Interviewer: How does a binder cover a patch of leucine, valine and methionine while accommodating the lysines and arginines around it? That is the problem posed by this site on an anti-sigma factor antagonist from Thermotogales.

The target is: MIGTSVKFEQIGSKLVCRINGDIDAYHSADVKKAIKDELEKTSAMTVILDMSQVPYVDSAGLGTMVALLKVARTLNKELVLASLRQNVKRVFEMTRLDKVFKITDTVEEV

The starting minibinder, 93 residues long, is: NEELEERIYDEAQIIMLGEREMRRLVRIFKKYDGEIDEEEIVSFFTADVDGEFYFGAIMSDGDLYYVLVEDEEDIEEIEEIAERFYELLARVN

A model of the two together, with the target as the first chain:
Amino acid sequence: MIGTSVKFEQIGSKLVCRINGDIDAYHSADVKKAIKDELEKTSAMTVILDMSQVPYVDSAGLGTMVALLKVARTLNKELVLASLRQNVKRVFEMTRLDKVFKITDTVEEV
Amino acid sequence: NEELEERIYDEAQIIMLGEREMRRLVRIFKKYDGEIDEEEIVSFFTADVDGEFYFGAIMSDGDLYYVLVEDEEDIEEIEEIAERFYELLARVN
Repeated sequence: MIGTSVKFEQIGSKLVCRINGDIDAYHSADVKKAIKDELEKTSAMTVILDMSQVPYVDSAGLGTMVALLKVARTLNKELVLASLRQNVKRVFEMTRLDKVFKITDTVEEV
Repeated sequence: NEELEERIYDEAQIIMLGEREMRRLVRIFKKYDGEIDEEEIVSFFTADVDGEFYFGAIMSDGDLYYVLVEDEEDIEEIEEIAERFYELLARVN
């Protein structure tokens, strides 16, 4: 499979979205659609994006993350970013988006 | 319309460097929306939709605001900052 995939797993009252691949200009639209569709369908009120397998996020990918946050807020759902790789976490810090997103070290601590 | 707003968010590209660039972007944004609460601005984005240049602000509470920028000097200044950010981002990744 070429590209970035998203797999969904409900664990208790939480939905875990496991993202595997880059979130960049090439992949962002597919990632956004998949997660947006699931946000609208799930009964879970806490949604965790497992980003342990996301090696790269560019400016368009960051825009996608902000758009997903807006969708989650509109639905009164909590969106949590978990297990960011060091370079990706630095990108969130450089853009100050770490101040807007809830970020945790692991999925389990949510 | 609501479809235009959704397309703006779909085309959003985050731009931000450091405090100096933050101040420059705030100054530009306020030329078009003087009511914005600048203390709550966290980051900025741009979006090109149908040949129009949109410049957006992301607030600490997650709200988004955007303005249509038509002044070419303002567009050039925003794009200069964006290009430097894209170059930095490429080196970090």

Designer: It takes a fit in both shape and charge. All the structures and binding effects discussed here are computed predictions, not measurements.

Interviewer: The first trial makes two binder mutations, E6->Y in helix 1 and V42->T in strand 1. What happens?

Designer: Predicted binding is reduced, so the starting design remains the parent, the best so far. Neither residue at position 6 holds a steady contact. Threonine meets target R96 and V100 just as valine does; its hydroxyl may suit that spot less, but the contacts don't settle it.

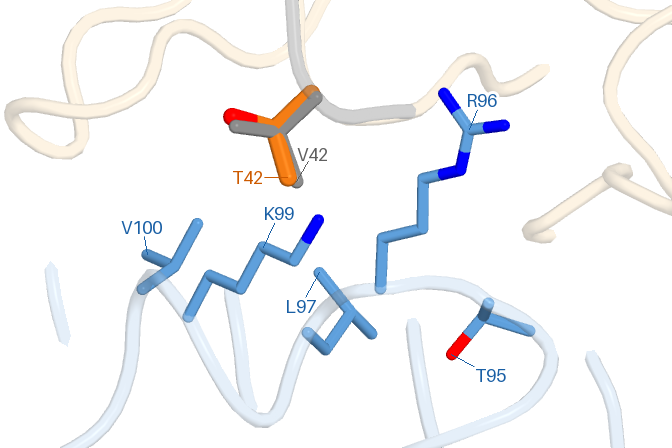
V42->T beside target T95, R96, L97, K99 and V100, with the old side chain gray, the new orange and the target blue. Only one of the repeated predictions is pictured each time, with dashes for its possible hydrogen bonds; the text follows the consensus of the predictions, so the two can differ.

Interviewer: What about M16->G, in the loop after helix 1?

Designer: It outperforms in silico and becomes the parent. Methionine rests against target T95, whereas glycine only grazes M94 and T95. Binder F85 gains target M94, though binder Q13 loosens from target S59. Removing the side chain may let neighbors settle closer.

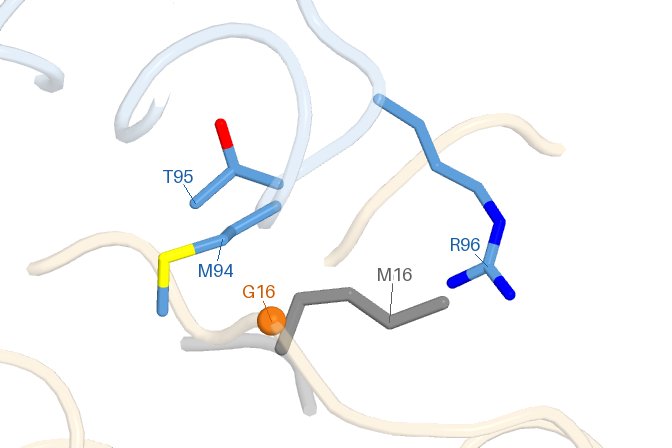
M16->G near target M94, T95 and R96.

Interviewer: And V42->Y with F85->M in helix 3?

Designer: Predicted binding is sharply reduced. Tyrosine keeps target V100 but trades R96 for K99, while methionine keeps target T95 and loses M94. Binder I58, L88 and L89 also shed contacts, suggesting a wider disturbance that either mutation could cause.

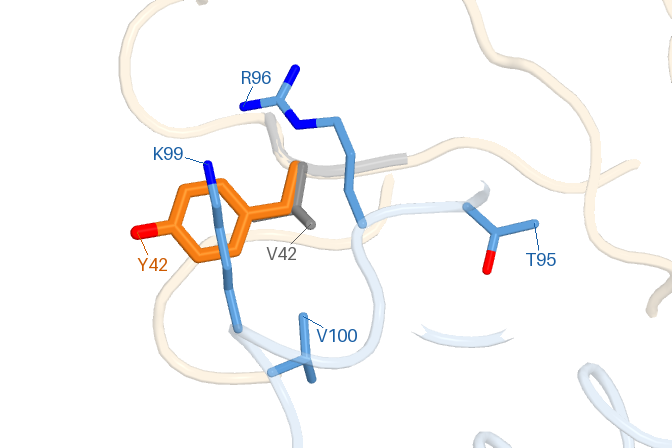
V42->Y with target T95, R96, K99 and V100.

Interviewer: How do the loop mutations A12->Y and I15->V fare?

Designer: They underperform badly in silico. Where alanine only brushes the surface, tyrosine presses on target G63 and hydrogen-bonds to its backbone. Position 15 loses a faint contact with target T95. Binder I58 and L64 both leave target V66, so the ring may wedge the surfaces apart.

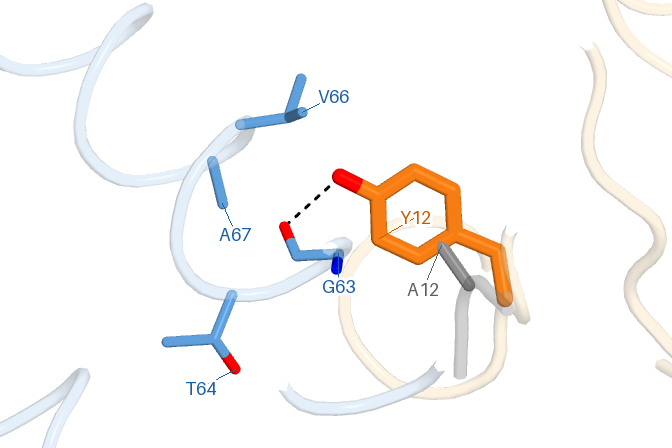
A12->Y beside target G63, T64, V66 and A67.

Interviewer: Suppose E6->Q comes with S43->H in strand 1?

Designer: Predicted binding is greatly reduced. Position 6 shifts a glancing contact from target K32 to K36. Histidine keeps serine's hydrogen bond to the target T95 backbone and also leans on that residue, while binder I14 loses T95 and binder F85 loses target M94. The larger side chain may crowd them out.

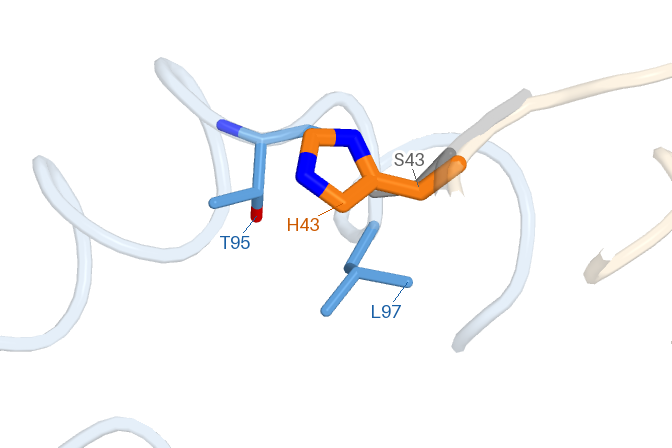
S43->H with target T95 and L97.

Interviewer: What does V92->D do in helix 3?

Designer: Predicted binding is essentially unchanged, and the parent stays. Valine lies against target R90 and M94, while aspartate finds no lasting partner. That packing appears dispensable, although a new backbone hydrogen bond between binder D10 and target K32 may compensate.

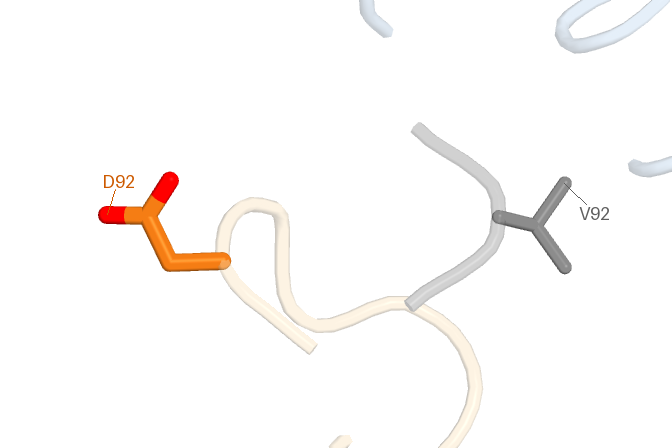
V92->D, with the old binder overlaid on the new pose and no target residue near enough to draw.

Interviewer: And E6->K together with I14->E in the loop?

Designer: The pair underperforms severely in silico, with no reliable bound arrangement to inspect. In the parent, I14 nestles among target L62, G63, T95 and L97. Burying a carboxylate there would plausibly be costly, but lysine near target K32 could contribute too.

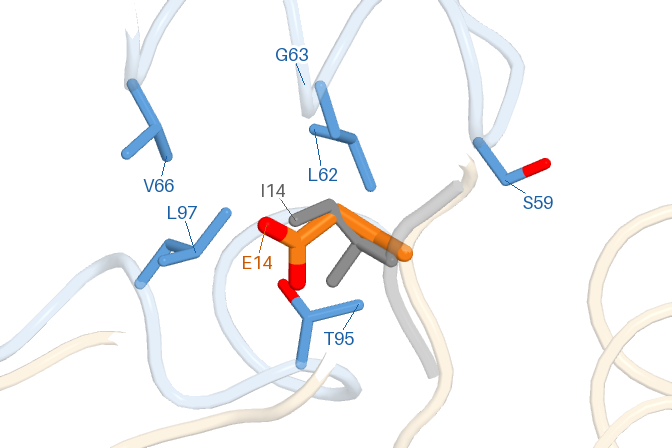
I14->E with target S59, L62, G63, V66, T95 and L97.

Interviewer: What comes of E19->W in helix 2 plus the loop mutation S60->A?

Designer: The design is about level in silico, so neither is kept. Tryptophan only skims target R96, as glutamate does. Alanine retains serine's light touch on target K99 and adds one on V100. Both positions seem peripheral.

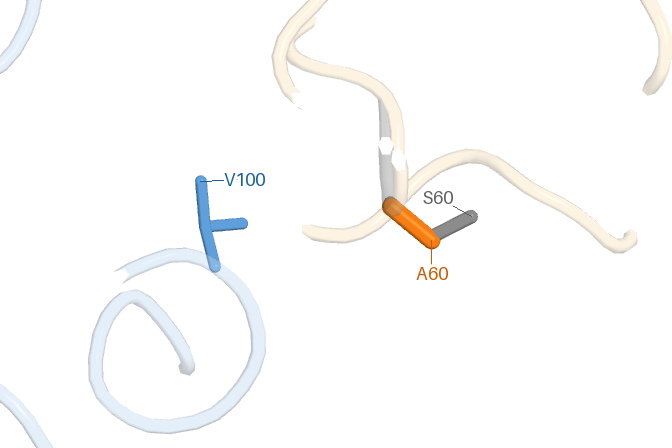
S60->A near target V100.

Interviewer: Take D10->Q in helix 1 and L89->F in helix 3.

Designer: Predicted binding is reduced by a wide margin. Neutral glutamine gives up aspartate's salt bridge to target K32, while phenylalanine meets target D58 and V91 as leucine does. The lost charge pair is the visible suspect, but the ring's bulk cannot be excluded.

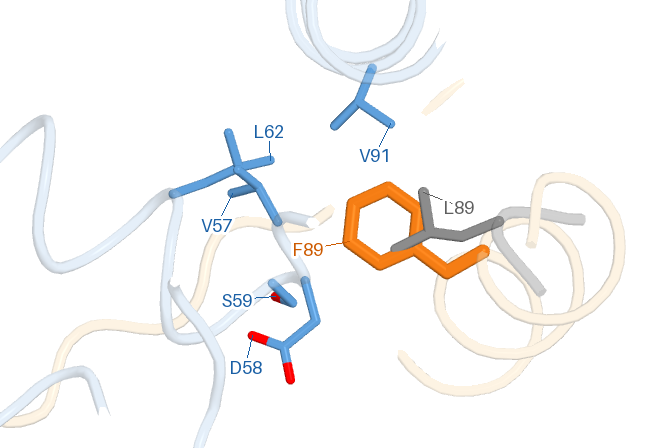
L89->F among target V57, D58, S59, L62 and V91.

Interviewer: What about D63->E alone, in strand 3?

Designer: It leaves predicted binding about unchanged and isn't adopted. Both acids form a salt bridge with target R73, whose flexible side chain presumably accommodates either length.

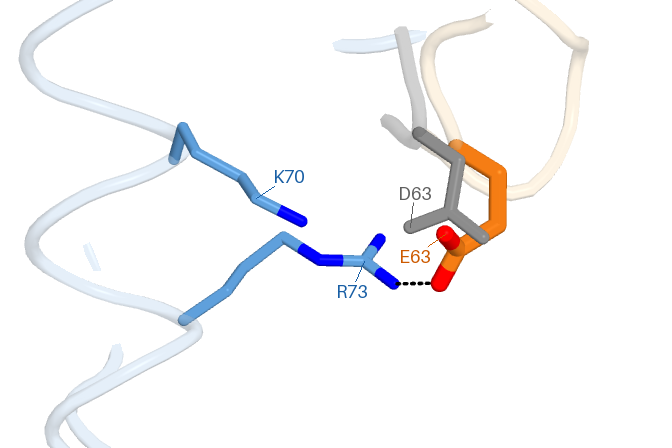
D63->E with target K70 and R73.

Interviewer: How about I14->N with another loop mutation, D61->Q?

Designer: That combination underperforms in silico. Asparagine preserves the backbone hydrogen bonds with target S59 and adds a bond to the G63 backbone, but loses isoleucine's packing against T95 and L97. Position 61 keeps its backbone bond to target R73. A polar bond seems a poor substitute for nonpolar packing, though the mutations aren't separated.

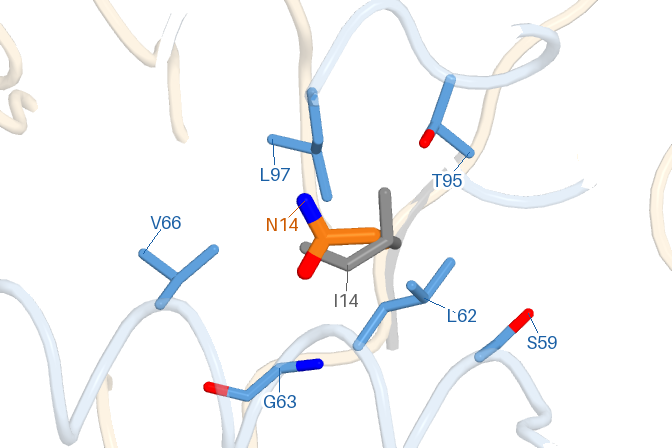
I14->N among target S59, L62, G63, V66, T95 and L97.

Interviewer: And the amide at position 63, D63->Q?

Designer: Predicted binding is much the same, and the parent stands. The salt bridge to target R73 fades to a slight touch, which suggests that this charge pair adds little by itself.

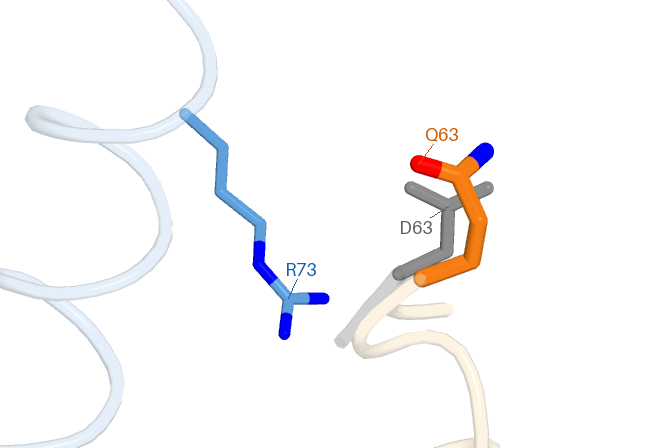
D63->Q beside target R73.

Interviewer: What happens with Q13->E and L17->A, both in the loop after helix 1?

Designer: Predicted binding is improved, and both carry forward. Glutamate sits firmly against target S59 and A60, which glutamine only brushes. Alanine keeps the hydrogen bond to target R96, since that uses the binder's backbone. Binder I58 loses target L97, evidently a tolerable cost. Either mutation could supply the gain.

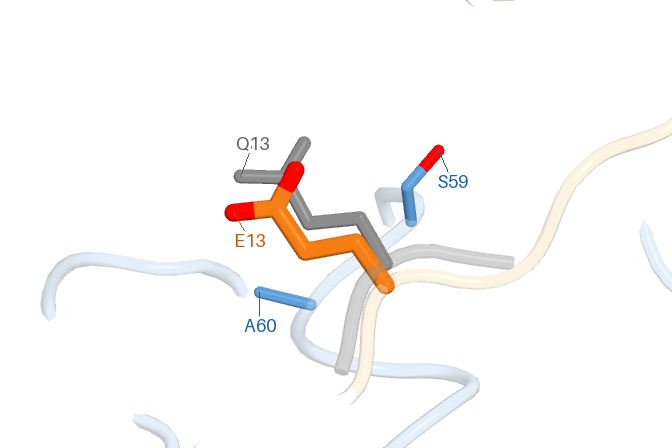
Q13->E with target S59 and A60.

Interviewer: On that parent, what does G16->W do?

Designer: It underperforms heavily in silico. Tryptophan turns glycine's faint contacts with target M94 and T95 into close packing and hydrogen-bonds to the M94 backbone. However, binder N93 loses its bond to the target V57 backbone. Bulk here may compromise the fit elsewhere.

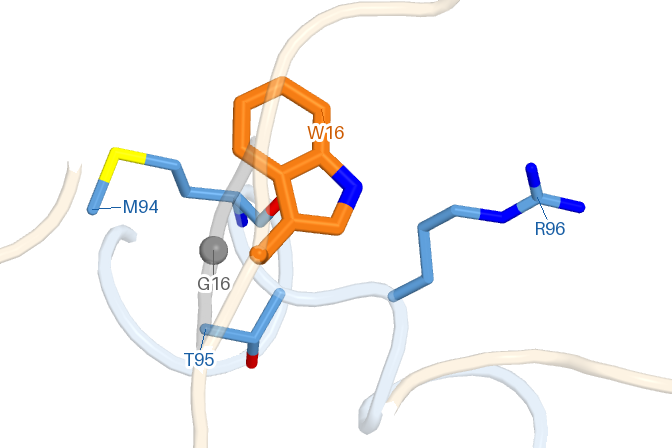
G16->W beside target M94, T95 and R96.

Interviewer: And restoring methionine, G16->M, alongside A17->V?

Designer: Predicted binding is reduced. Methionine reaches target T95 and R96, but position 17 loses its backbone bond to R96. Binder M22 also leaves that arginine, and binder F85 leaves target M94. This fits a preference for glycine at 16, although valine may share the blame.

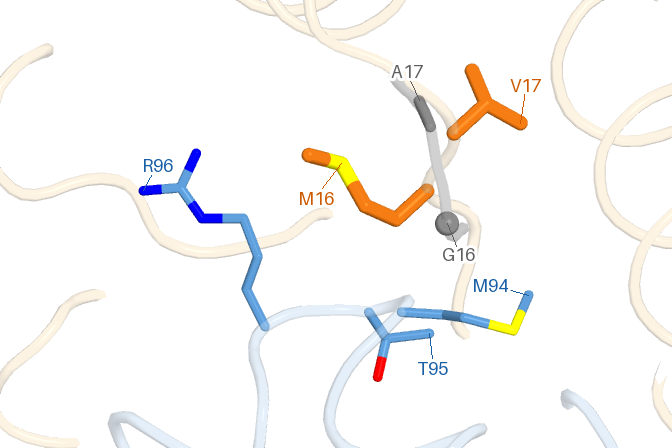
G16->M and A17->V near target M94, T95 and R96.

Interviewer: How does I14->V fare when paired with D63->E?

Designer: Together they outperform in silico, giving a new parent. Valine lets go of target G63 but retains L62, T95, L97 and the backbone bonds with S59. Glutamate now bridges target K70 as well as R73, and binder I58 regains target L97. D63->E alone makes little difference on the earlier parent, so I infer that valine or the combination matters.

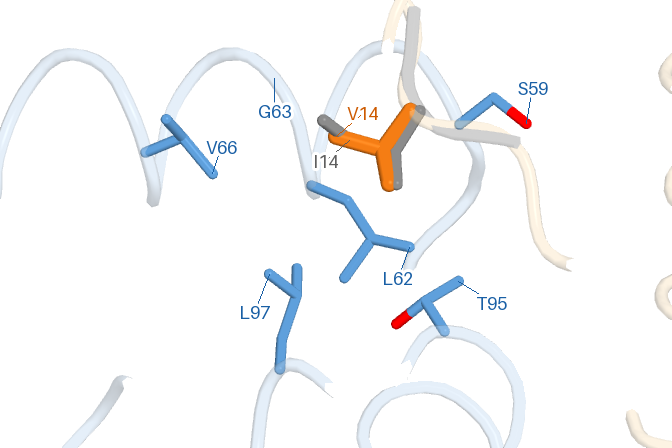
I14->V among target S59, L62, G63, V66, T95 and L97.

Interviewer: What about N93->Q, at the binder's C-terminus?

Designer: Predicted binding is effectively unchanged, so asparagine stays. Both amides lie against target Y56 and hydrogen-bond to N87 and the V57 backbone. The longer glutamine adds packing with target N87 and V91, to no evident benefit.

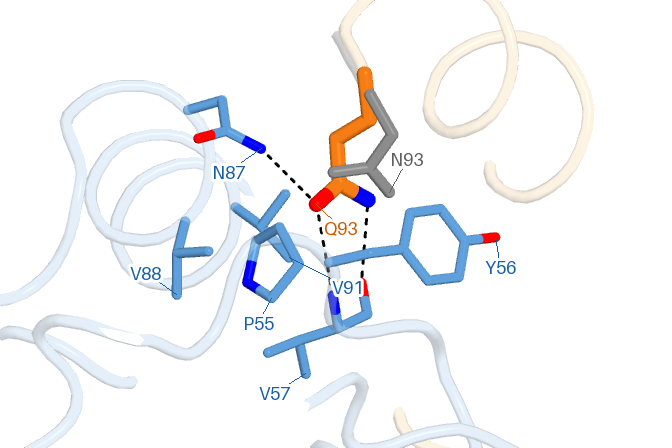
N93->Q with target P55, Y56, V57, N87, V88 and V91.

Interviewer: And E6->D with I58->V in strand 2?

Designer: They roughly match the parent in silico and aren't retained. The shorter acid loses the salt bridge that E6 now makes with target K36. Valine keeps target V66 and exchanges L97 for V100, perhaps one nonpolar contact standing in for another.

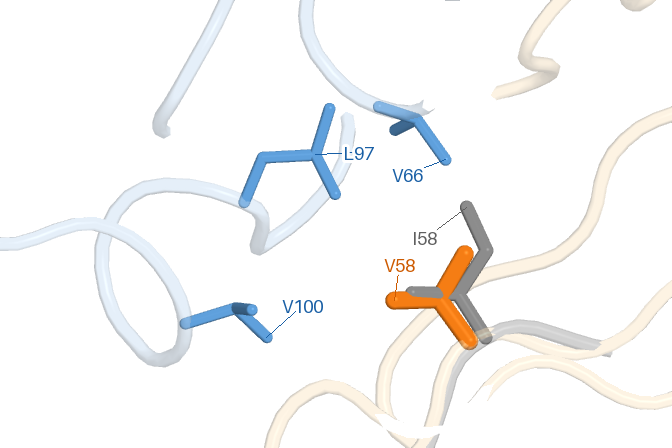
I58->V near target V66, L97 and V100.

Interviewer: What follows from V14->Q and I58->M?

Designer: Predicted binding is strongly reduced. Glutamine keeps the backbone bonds with target S59 but swaps T95 for V66. Methionine moves from target L97 to V100, and binder L64 loses target K70. Since valine at 58 makes the same exchange harmlessly, the polar group at 14 is the likelier cause, though this trial doesn't isolate it.

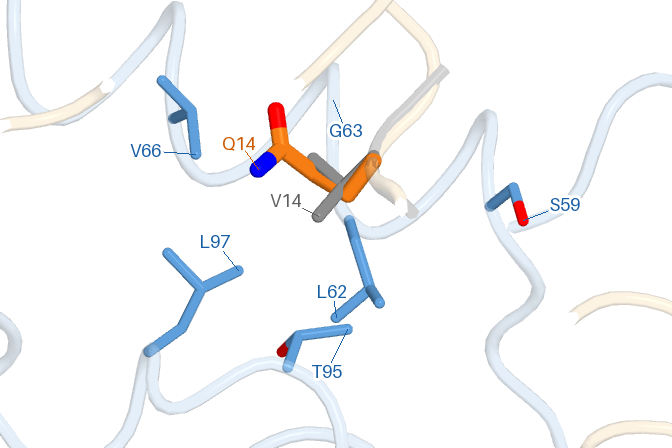
V14->Q among target S59, L62, G63, V66, T95 and L97.

Interviewer: Which design is best overall?

Designer: The one carrying Q13->E, I14->V, M16->G, L17->A and D63->E. It far outperforms the start in silico, and its interface is predicted with confidence.

Its sequence is: NEELEERIYDEAEVIGAGEREMRRLVRIFKKYDGEIDEEEIVSFFTADVDGEFYFGAIMSDGELYYVLVEDEEDIEEIEEIAERFYELLARVN

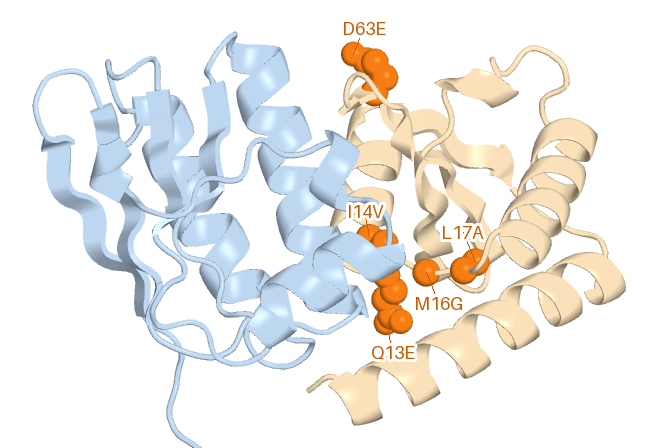
The final complex, with the target pale blue, the binder pale orange and side chains that differ from the start as orange spheres.

Interviewer: So what does this target want from a binder?

Designer: The predictions favor a loop whose backbone bonds to target S59 and R96, with a compact nonpolar side chain at binder position 14 against target L62, T95 and L97. Glycine is preferred at 16, and E13 with A17 is favored as a pair.

Around that loop, the best model uses nonpolar side chains: binder V42 against target V100, I58 and L64 against target V66, F85 and L88 against target M94, and L89 against target V91. Acids face the positive rim, binder D10 at target K32 and binder E63 at target K70 and R73, though not every salt bridge seems to matter.

The predictions disfavor designs with polar or charged residues at 14, or bulk at 16. Larger rings at 12, 42, 43 and 89 also deserve caution, although that evidence comes from paired mutations. A side chain that gains contacts locally can cost the binder its fit elsewhere.